# A helical minibinder against SpoVG

The target was the putative septation protein SpoVG from an Acidobacteriota bacterium. Its binding site was a stretch of β-sheet with an exposed hydrophobic patch, bordered by charged side chains and loops.

Target sequence, possibly one domain of the protein: MEITDVKVIPVEDEKLKAFVSIVFDQCFVVTDIKVIHGPKGLFVSMPSKKRKDGTFKDIAHPLNNQMRQYLEEKVLTVYRQQVAGQAPTPAAPPGGAAPSGSPQGSGGGAGPSSGPEQAPSS

Starting binder, 82 residues: QNSSETYREQLSDYIFFMKDLLIIAELQGVPAMVAAYEAVSKKRRRRMKRLHRKFRKYRPNFRRAFPKVPEAVELLFRLLDQ

The predicted pose of the binder on its target:
Amino acid sequence: MEITDVKVIPVEDEKLKAFVSIVFDQCFVVTDIKVIHGPKGLFVSMPSKKRKDGTFKDIAHPLNNQMRQYLEEKVLTVYRQQVAGQAPTPAAPPGGAAPSGSPQGSGGGAGPSSGPEQAPSS
Amino acid sequence: QNSSETYREQLSDYIFFMKDLLIIAELQGVPAMVAAYEAVSKKRRRRMKRLHRKFRKYRPNFRRAFPKVPEAVELLFRLLDQ
């Protein structure tokens, strides 16, 4: 099963960086995927549904780490290309972005492990 | 109206609406996208037009995400601008 297209729509928000849809094998789409800015940098959030008890459960997700890493790498690569074409960013600061290393969210469930970022804007 | 939760909910709703229609255009052509847009209830189209006024600044982002159907992006924006 291969990712054959990734649609990324970046948005202006401190934590929610983009909305994503992934097409597999040119014939199956998963929507409501997001790029989130967590304390350790960017990670990919799978679509989820709010349960009756208020908790959230992913409705689509990778079953193993290889697929999770593949999916995350594809999405974040497209995201970076989209934002690079949008505006010149003055620097690659060390502020948790992936300046020199790959952005690595080891587990999806622990993605926002540290406290949330400062909530500056709107 | 609740501003913080409402803003992200409105943004999500708008982005999802736009992406769904543009994916239809990519896979089935612009006439199919227009038919899908017109099949949406009048109430939902009015709501999307209101949200569009807030979020139409994302037009370049939709162009970059859907480079194969630039005419669909422009048409959909025109439909929501009226």

Every structure here was a prediction, and effects on binding were computed from those models rather than measured.

At the start, binder helix 1 laid L11, S12, I15 and K19 across the patch formed by target I9, V11 and F19. Helix 3 followed the target from K7 to E12, making hydrogen bonds to its backbone. Each trial altered the best design so far, called the incumbent.

## The hydrophobic patch and the supporting helices

Trial 1 made I15→V + Y58→V + A65→I. Binder I15 had rested on target I9 and F19, Y58 had covered V11 and bonded to the backbone of E12, and A65 had made a backbone hydrogen bond to K7. The modelled interface deteriorated sharply, and the binder could not be placed reliably. The valines may have left hollows, or isoleucine may have crowded the strand, but these effects were not separated.

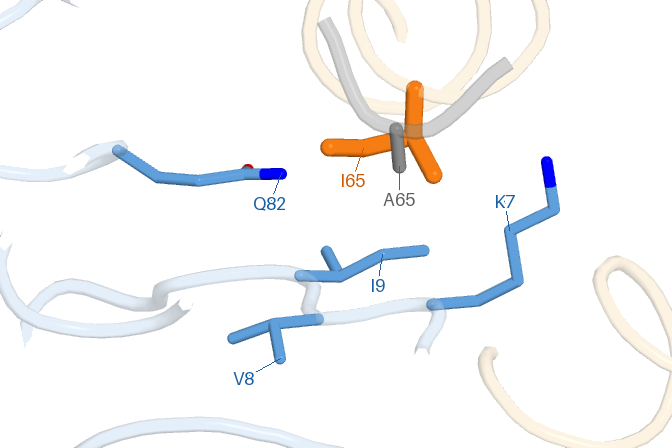
Binder A65→I near target K7, V8, I9 and Q82, with the old side chain gray, the new one orange and target residues blue. Here and below, any dashes link polar atoms that lie close in one sampled model; the discussion ignores those that don't recur across predictions.

Trial 2 introduced L27→N + V30→I, in helices 1 and 2, where neither residue had a lasting contact with the target. The modelled interface improved, and this design became the incumbent. The new residues made no steady contact either, so any explanation, such as a better junction between the helices, is speculative.

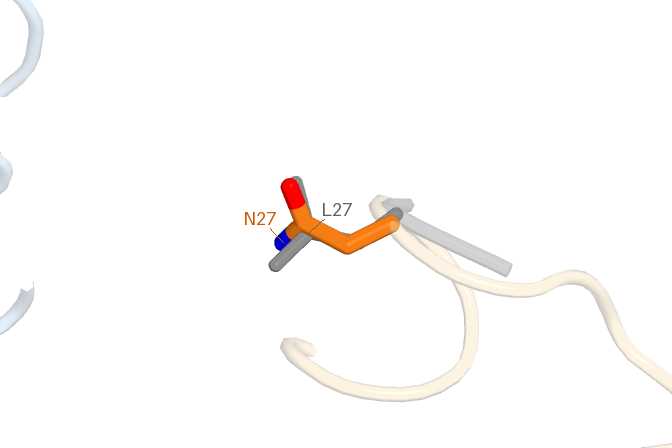
Binder L27→N, with no target residue near enough to draw.

## Along the strand from target K7

In trial 3, F16→M + R64→V + F66→Q replaced binder phenylalanines lying against target T31 and K7, respectively, and an arginine that grazed target Q82 and Q86. The set was predicted to be severely damaging. No dependable binding mode emerged, perhaps because aromatic surface had been removed in separate places.

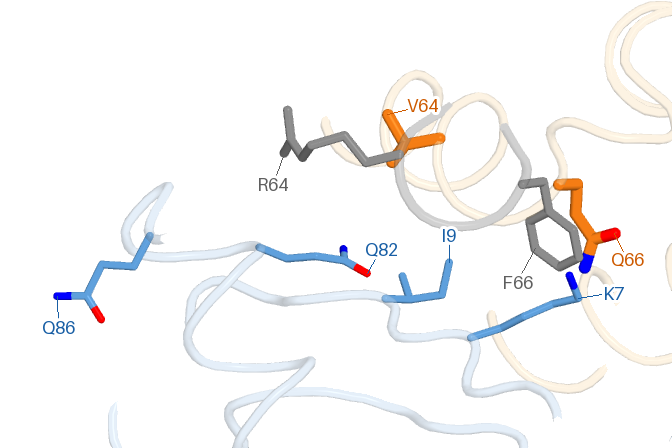
Binder R64→V + F66→Q beside target K7, I9, Q82 and Q86.

Trial 4 combined I23→L + K57→Y + Y58→W. Binder I23 had brushed target S21 and V29, K57 had formed a salt bridge with E12, and Y58 had engaged V11 and the E12 backbone. The modelled interface deteriorated greatly, leaving the binder's position uncertain. Loss of the charge pair and the larger ring at 58 were both plausible causes.

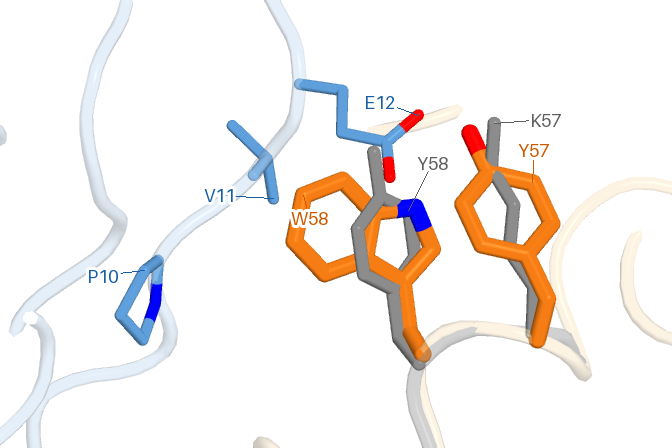
Binder K57→Y + Y58→W, overlaid on the incumbent's pose, with target P10, V11 and E12.

Trial 5 paired K19→R + A65→W. Binder K19 had touched target I9 and hydrogen-bonded to S21 and the V20 backbone, while A65 had bonded through its backbone to K7. The pair was predicted to be highly damaging, and gave no convincing complex. Both mutations added bulk where the chains came close, which may have held them apart.

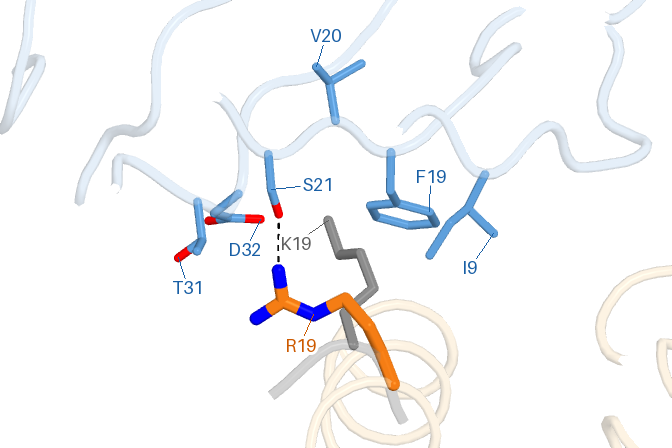
Binder K19→R among target I9, F19, V20, S21, T31 and D32.

## Helix 4 and the surface around target F19

Trial 6 made E71→D at a helix 4 position with no persistent target contact. It was predicted to be tolerated, with no real gain, and was not kept. Aspartate preserved the charge and likewise left the target unengaged, which probably explains the indifference.

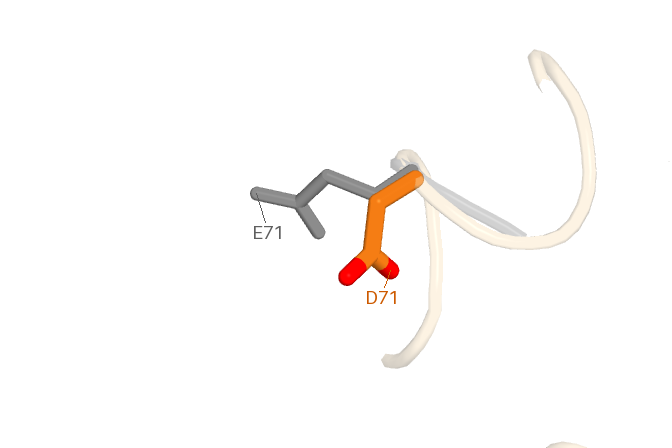
Binder E71→D, with no target residue within drawing range.

Trial 7 tested F16→Q, replacing a ring that had leaned on target T31. The mutation was predicted to be advantageous and entered the incumbent. Binder Q16 lay against target F19 and hydrogen-bonded to D32. Nearby, binder I15 reached target V11, and binder K19 settled against target F19 and V20, giving up its I9 contact and its bond to the V20 backbone. Glutamine may have suited this boundary because its methylene groups can meet a ring while its amide meets a carboxylate.

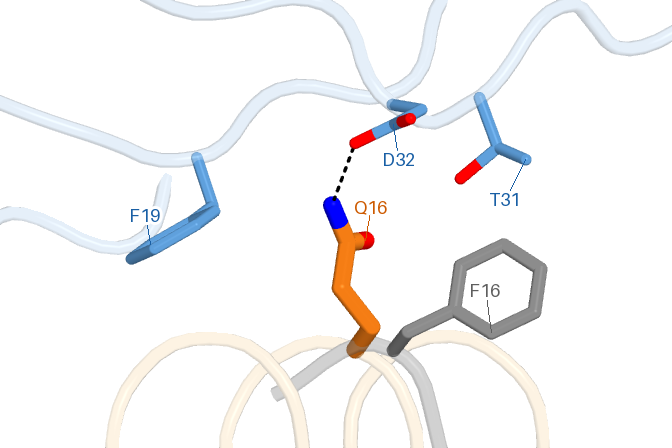
Binder F16→Q beside target F19, T31 and D32.

Trial 8 applied S12→A + K19→I. Binder S12 had touched target F19, while the lysine had lain along target F19, V20 and S21, bonding to S21 and T31. The modelled interface held about level, so the incumbent stayed. Binder A12 retained the serine's contact, I19 met target I9, and Q16 switched its hydrogen bond from target D32 to S21. Binder K57 and R64 lost their packing against target E12 and Q82. New hydrophobic contact may have offset the losses.

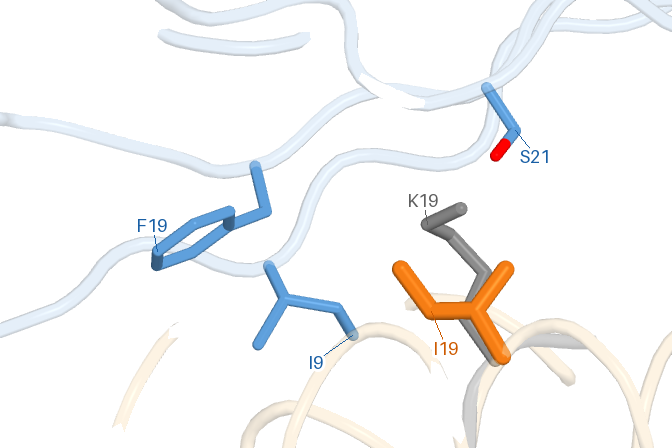
Binder K19→I with target I9, F19 and S21, the earlier binder overlaid on the new pose.

In trial 9, S12→A + F77→N changed the serine beside target F19 and a helix 4 phenylalanine without a regular target partner. The modelled interface deteriorated severely, and no reliable placement was found. Since alanine had been tolerated in trial 8, suspicion fell on the loss of F77, which may have supported the binder's fold.

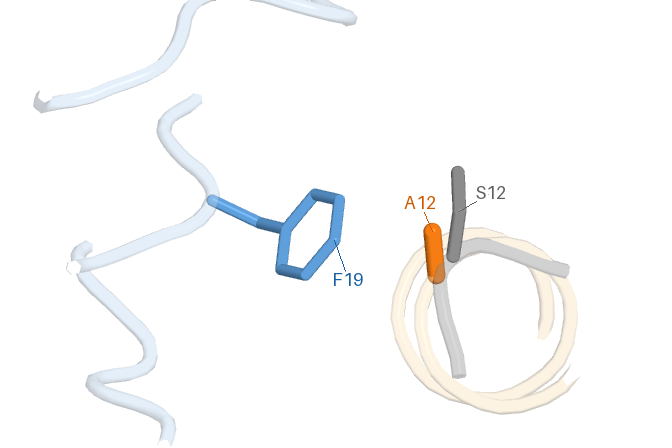
Binder S12→A, superposed on the incumbent's pose, beside target F19.

Trial 10 isolated K19→I, removing the lysine that spanned target F19, V20, S21 and T31. It was predicted to be tolerated, without displacing the incumbent. The binder shifted and I19 met target I9, while binder Q16 lost its bond to target D32 and K57 its packing against E12. Again, polar contacts seemed to have been traded for a hydrophobic one of similar worth.

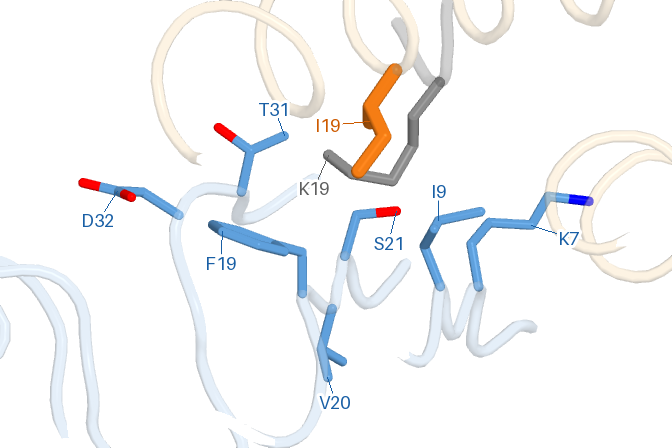
Binder K19→I among target K7, I9, F19, V20, S21, T31 and D32.

## The polar rim and the scaffold behind it

Trial 11 made E26→I + K57→R + N61→S. Binder E26 had paired with target K7, though close to the like charge of D5. Binder K57 had paired with target E12, and N61 had touched P10 and bonded to its backbone. The combination was predicted to be strongly damaging, with no trustworthy docking. Any relief of repulsion was probably outweighed by the lost salt bridge or the altered reach of the other side chains.

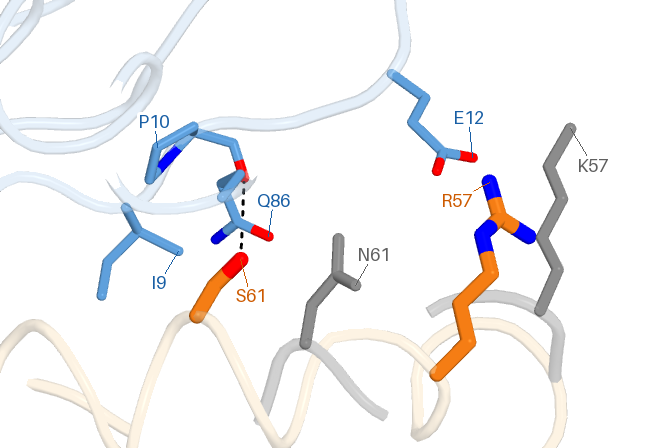
Binder K57→R + N61→S near target I9, P10, E12 and Q86.

Trial 12 took F77→N alone, at a position that had made no sustained target contact. The modelled interface deteriorated steeply. N77 found no partner either, but the binder moved. Its R8 lost the salt bridge to target D13, I15 left V11, and Q16 exchanged its D32 bond for contact with T31. Binder S12 now bonded to target D32, and K19 touched I9. A change in helix packing may have propagated to the binding face.

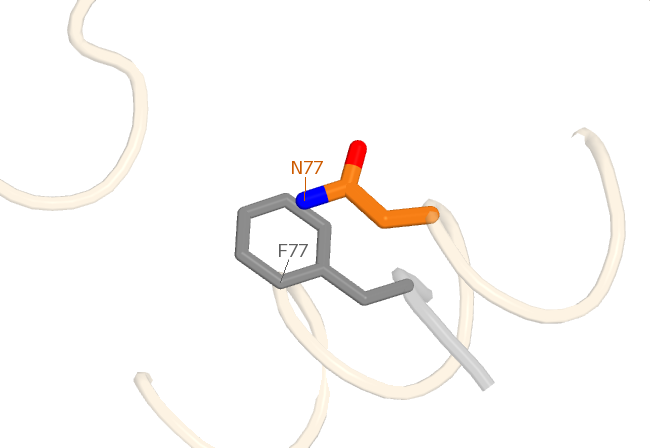
Binder F77→N, with no target residue close enough to show.

Trial 13 made F66→M in a binder loop, where the ring had rested against target K7. This was predicted to be very damaging. Methionine still touched K7, but binder A65 lost its backbone bond to that residue and R64 its contact with target Q82. The rigid ring may have positioned its neighbours better than a flexible chain could.

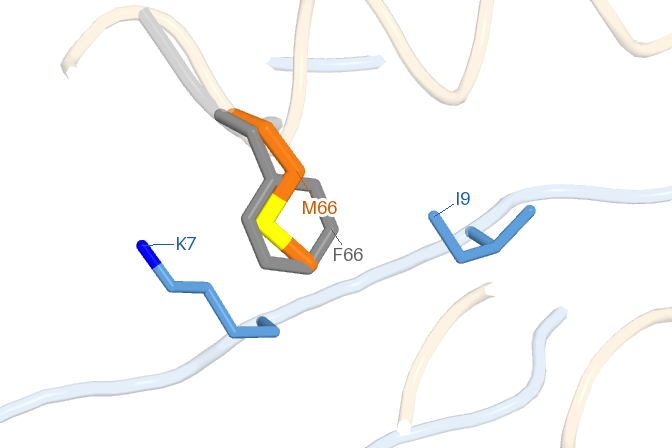
Binder F66→M beside target K7 and I9.

## The face of helix 1

Trial 14 combined R8→L + I23→L + F62→W. Binder R8 had formed a salt bridge with target D13, while I23 and F62 had lain against target K7 and I9, respectively. The modelled interface deteriorated drastically, and the arrangement of the chains became uncertain. The missing charge or crowding by tryptophan could have contributed, but no mutation could be singled out.

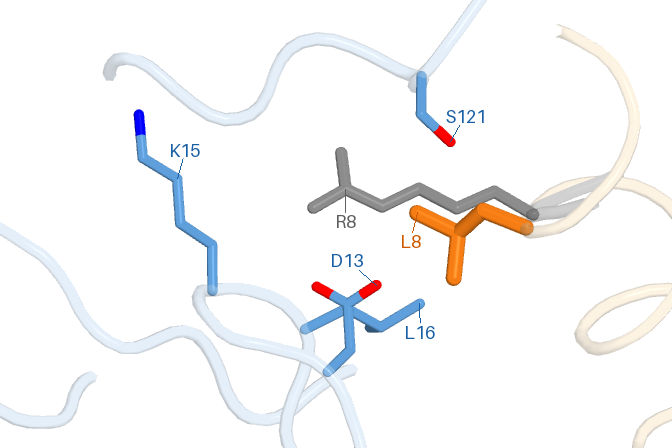
Binder R8→L, laid onto the incumbent's pose, with target D13, K15, L16 and S121.

Trial 15 introduced E5→T + R8→Q, replacing a glutamate with no steady target partner and the arginine paired with target D13. The modelled interface was essentially unchanged, and the incumbent remained. Binder T5 stayed unengaged and Q8 only skimmed D13, suggesting that this peripheral salt bridge was dispensable, at least with a polar replacement.

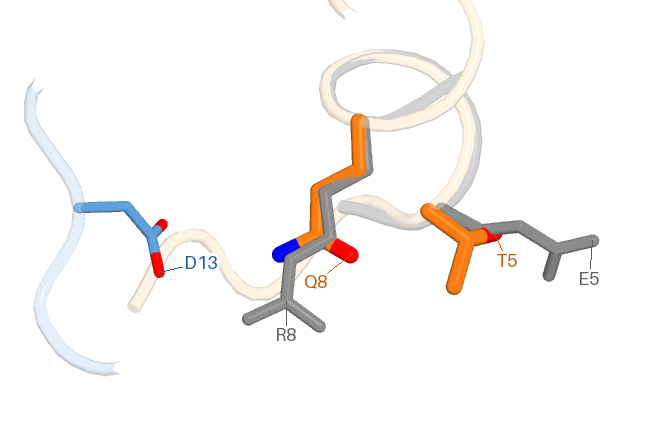
Binder E5→T + R8→Q near target D13, the earlier binder overlaid on the new pose.

Trial 16 tested S12→L, enlarging a residue that sat against target F19. The mutation was predicted to be severely damaging. Leucine touched the same ring, so the contacts did not explain the result. As serine and alanine had both been accommodated, limited room was a reasonable inference.

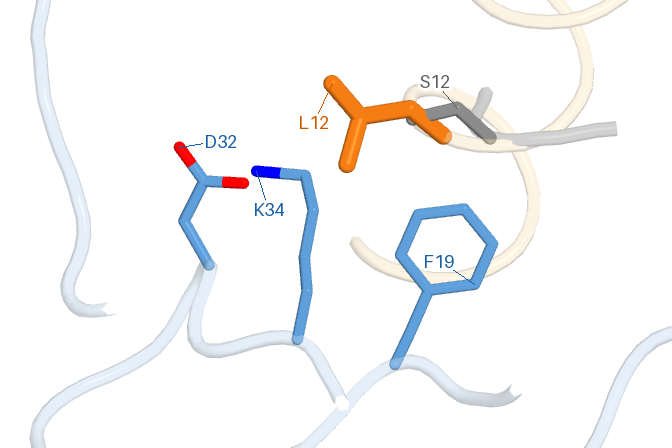
Binder S12→L beside target F19, D32 and K34.

Trial 17 joined Q16→F + K19→I + F77→N. Binder Q16 had touched target F19 and bonded to D32, K19 had engaged F19, V20, S21 and T31, and F77 had lacked a stable contact. The modelled interface improved, making this the incumbent. The restored binder F16 covered target F19, V20 and D32, with I19 against target I9. Binder R8 gained contact with target L16, I15 lost V11, and N77 remained unengaged.

Positions 16 and 19 lie about a helical turn apart, and removing the long lysine may have let the ring settle further onto the sheet. That remained an inference, and the contacts did not show why N77 was now accommodated.

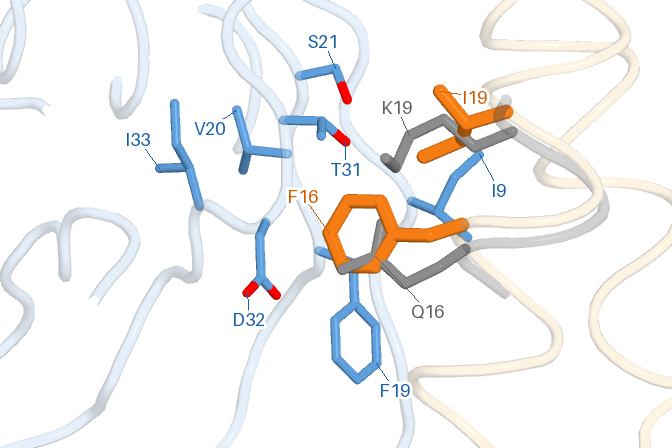
Binder Q16→F + K19→I among target I9, F19, V20, S21, T31, D32 and I33.

## The interface as a whole

The trial 17 design was the best overall, with a confidently modelled interface greatly improved over the start. Its net mutations were K19→I + L27→N + V30→I + F77→N.

Final binder: QNSSETYREQLSDYIFFMIDLLIIAENQGIPAMVAAYEAVSKKRRRRMKRLHRKFRKYRPNFRRAFPKVPEAVELLNRLLDQ

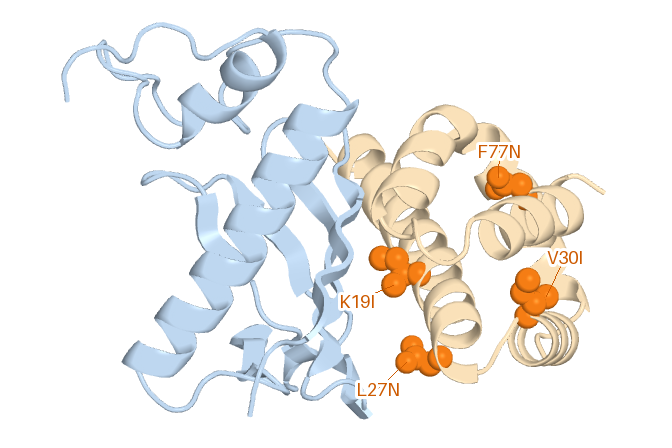
The final complex, with the target pale blue, the binder pale orange and side chains that differ from the start as orange spheres.

The predictions favored a hydrophobic binder face of L11, I15, F16, I19, Y58 and F62 over target I9, V11 and F19. Binder positions 16 and 19 were best chosen together: glutamine was preferred beside lysine, while phenylalanine with isoleucine prevailed in a design also carrying N77. Position 12 called for a small side chain, and position 66 favored phenylalanine over methionine against target K7.

Around this centre, the favored design kept hydrogen bonds from binder Y58 and N61 to the target backbone, and from the backbone of A65 to target K7. Binder E26 and K57 paired with target K7 and E12, and R64 lay against the target helix, although none of these was tested alone. The charge at binder position 8 appeared optional.

The models disfavored leucine at binder position 12, and every combination that enlarged A65 or replaced Y58, K57 or F62. Residues outside the contact surface also needed care: mutations at 27 and 30 helped together, whereas F77→N was predicted to be damaging except alongside F16 and I19.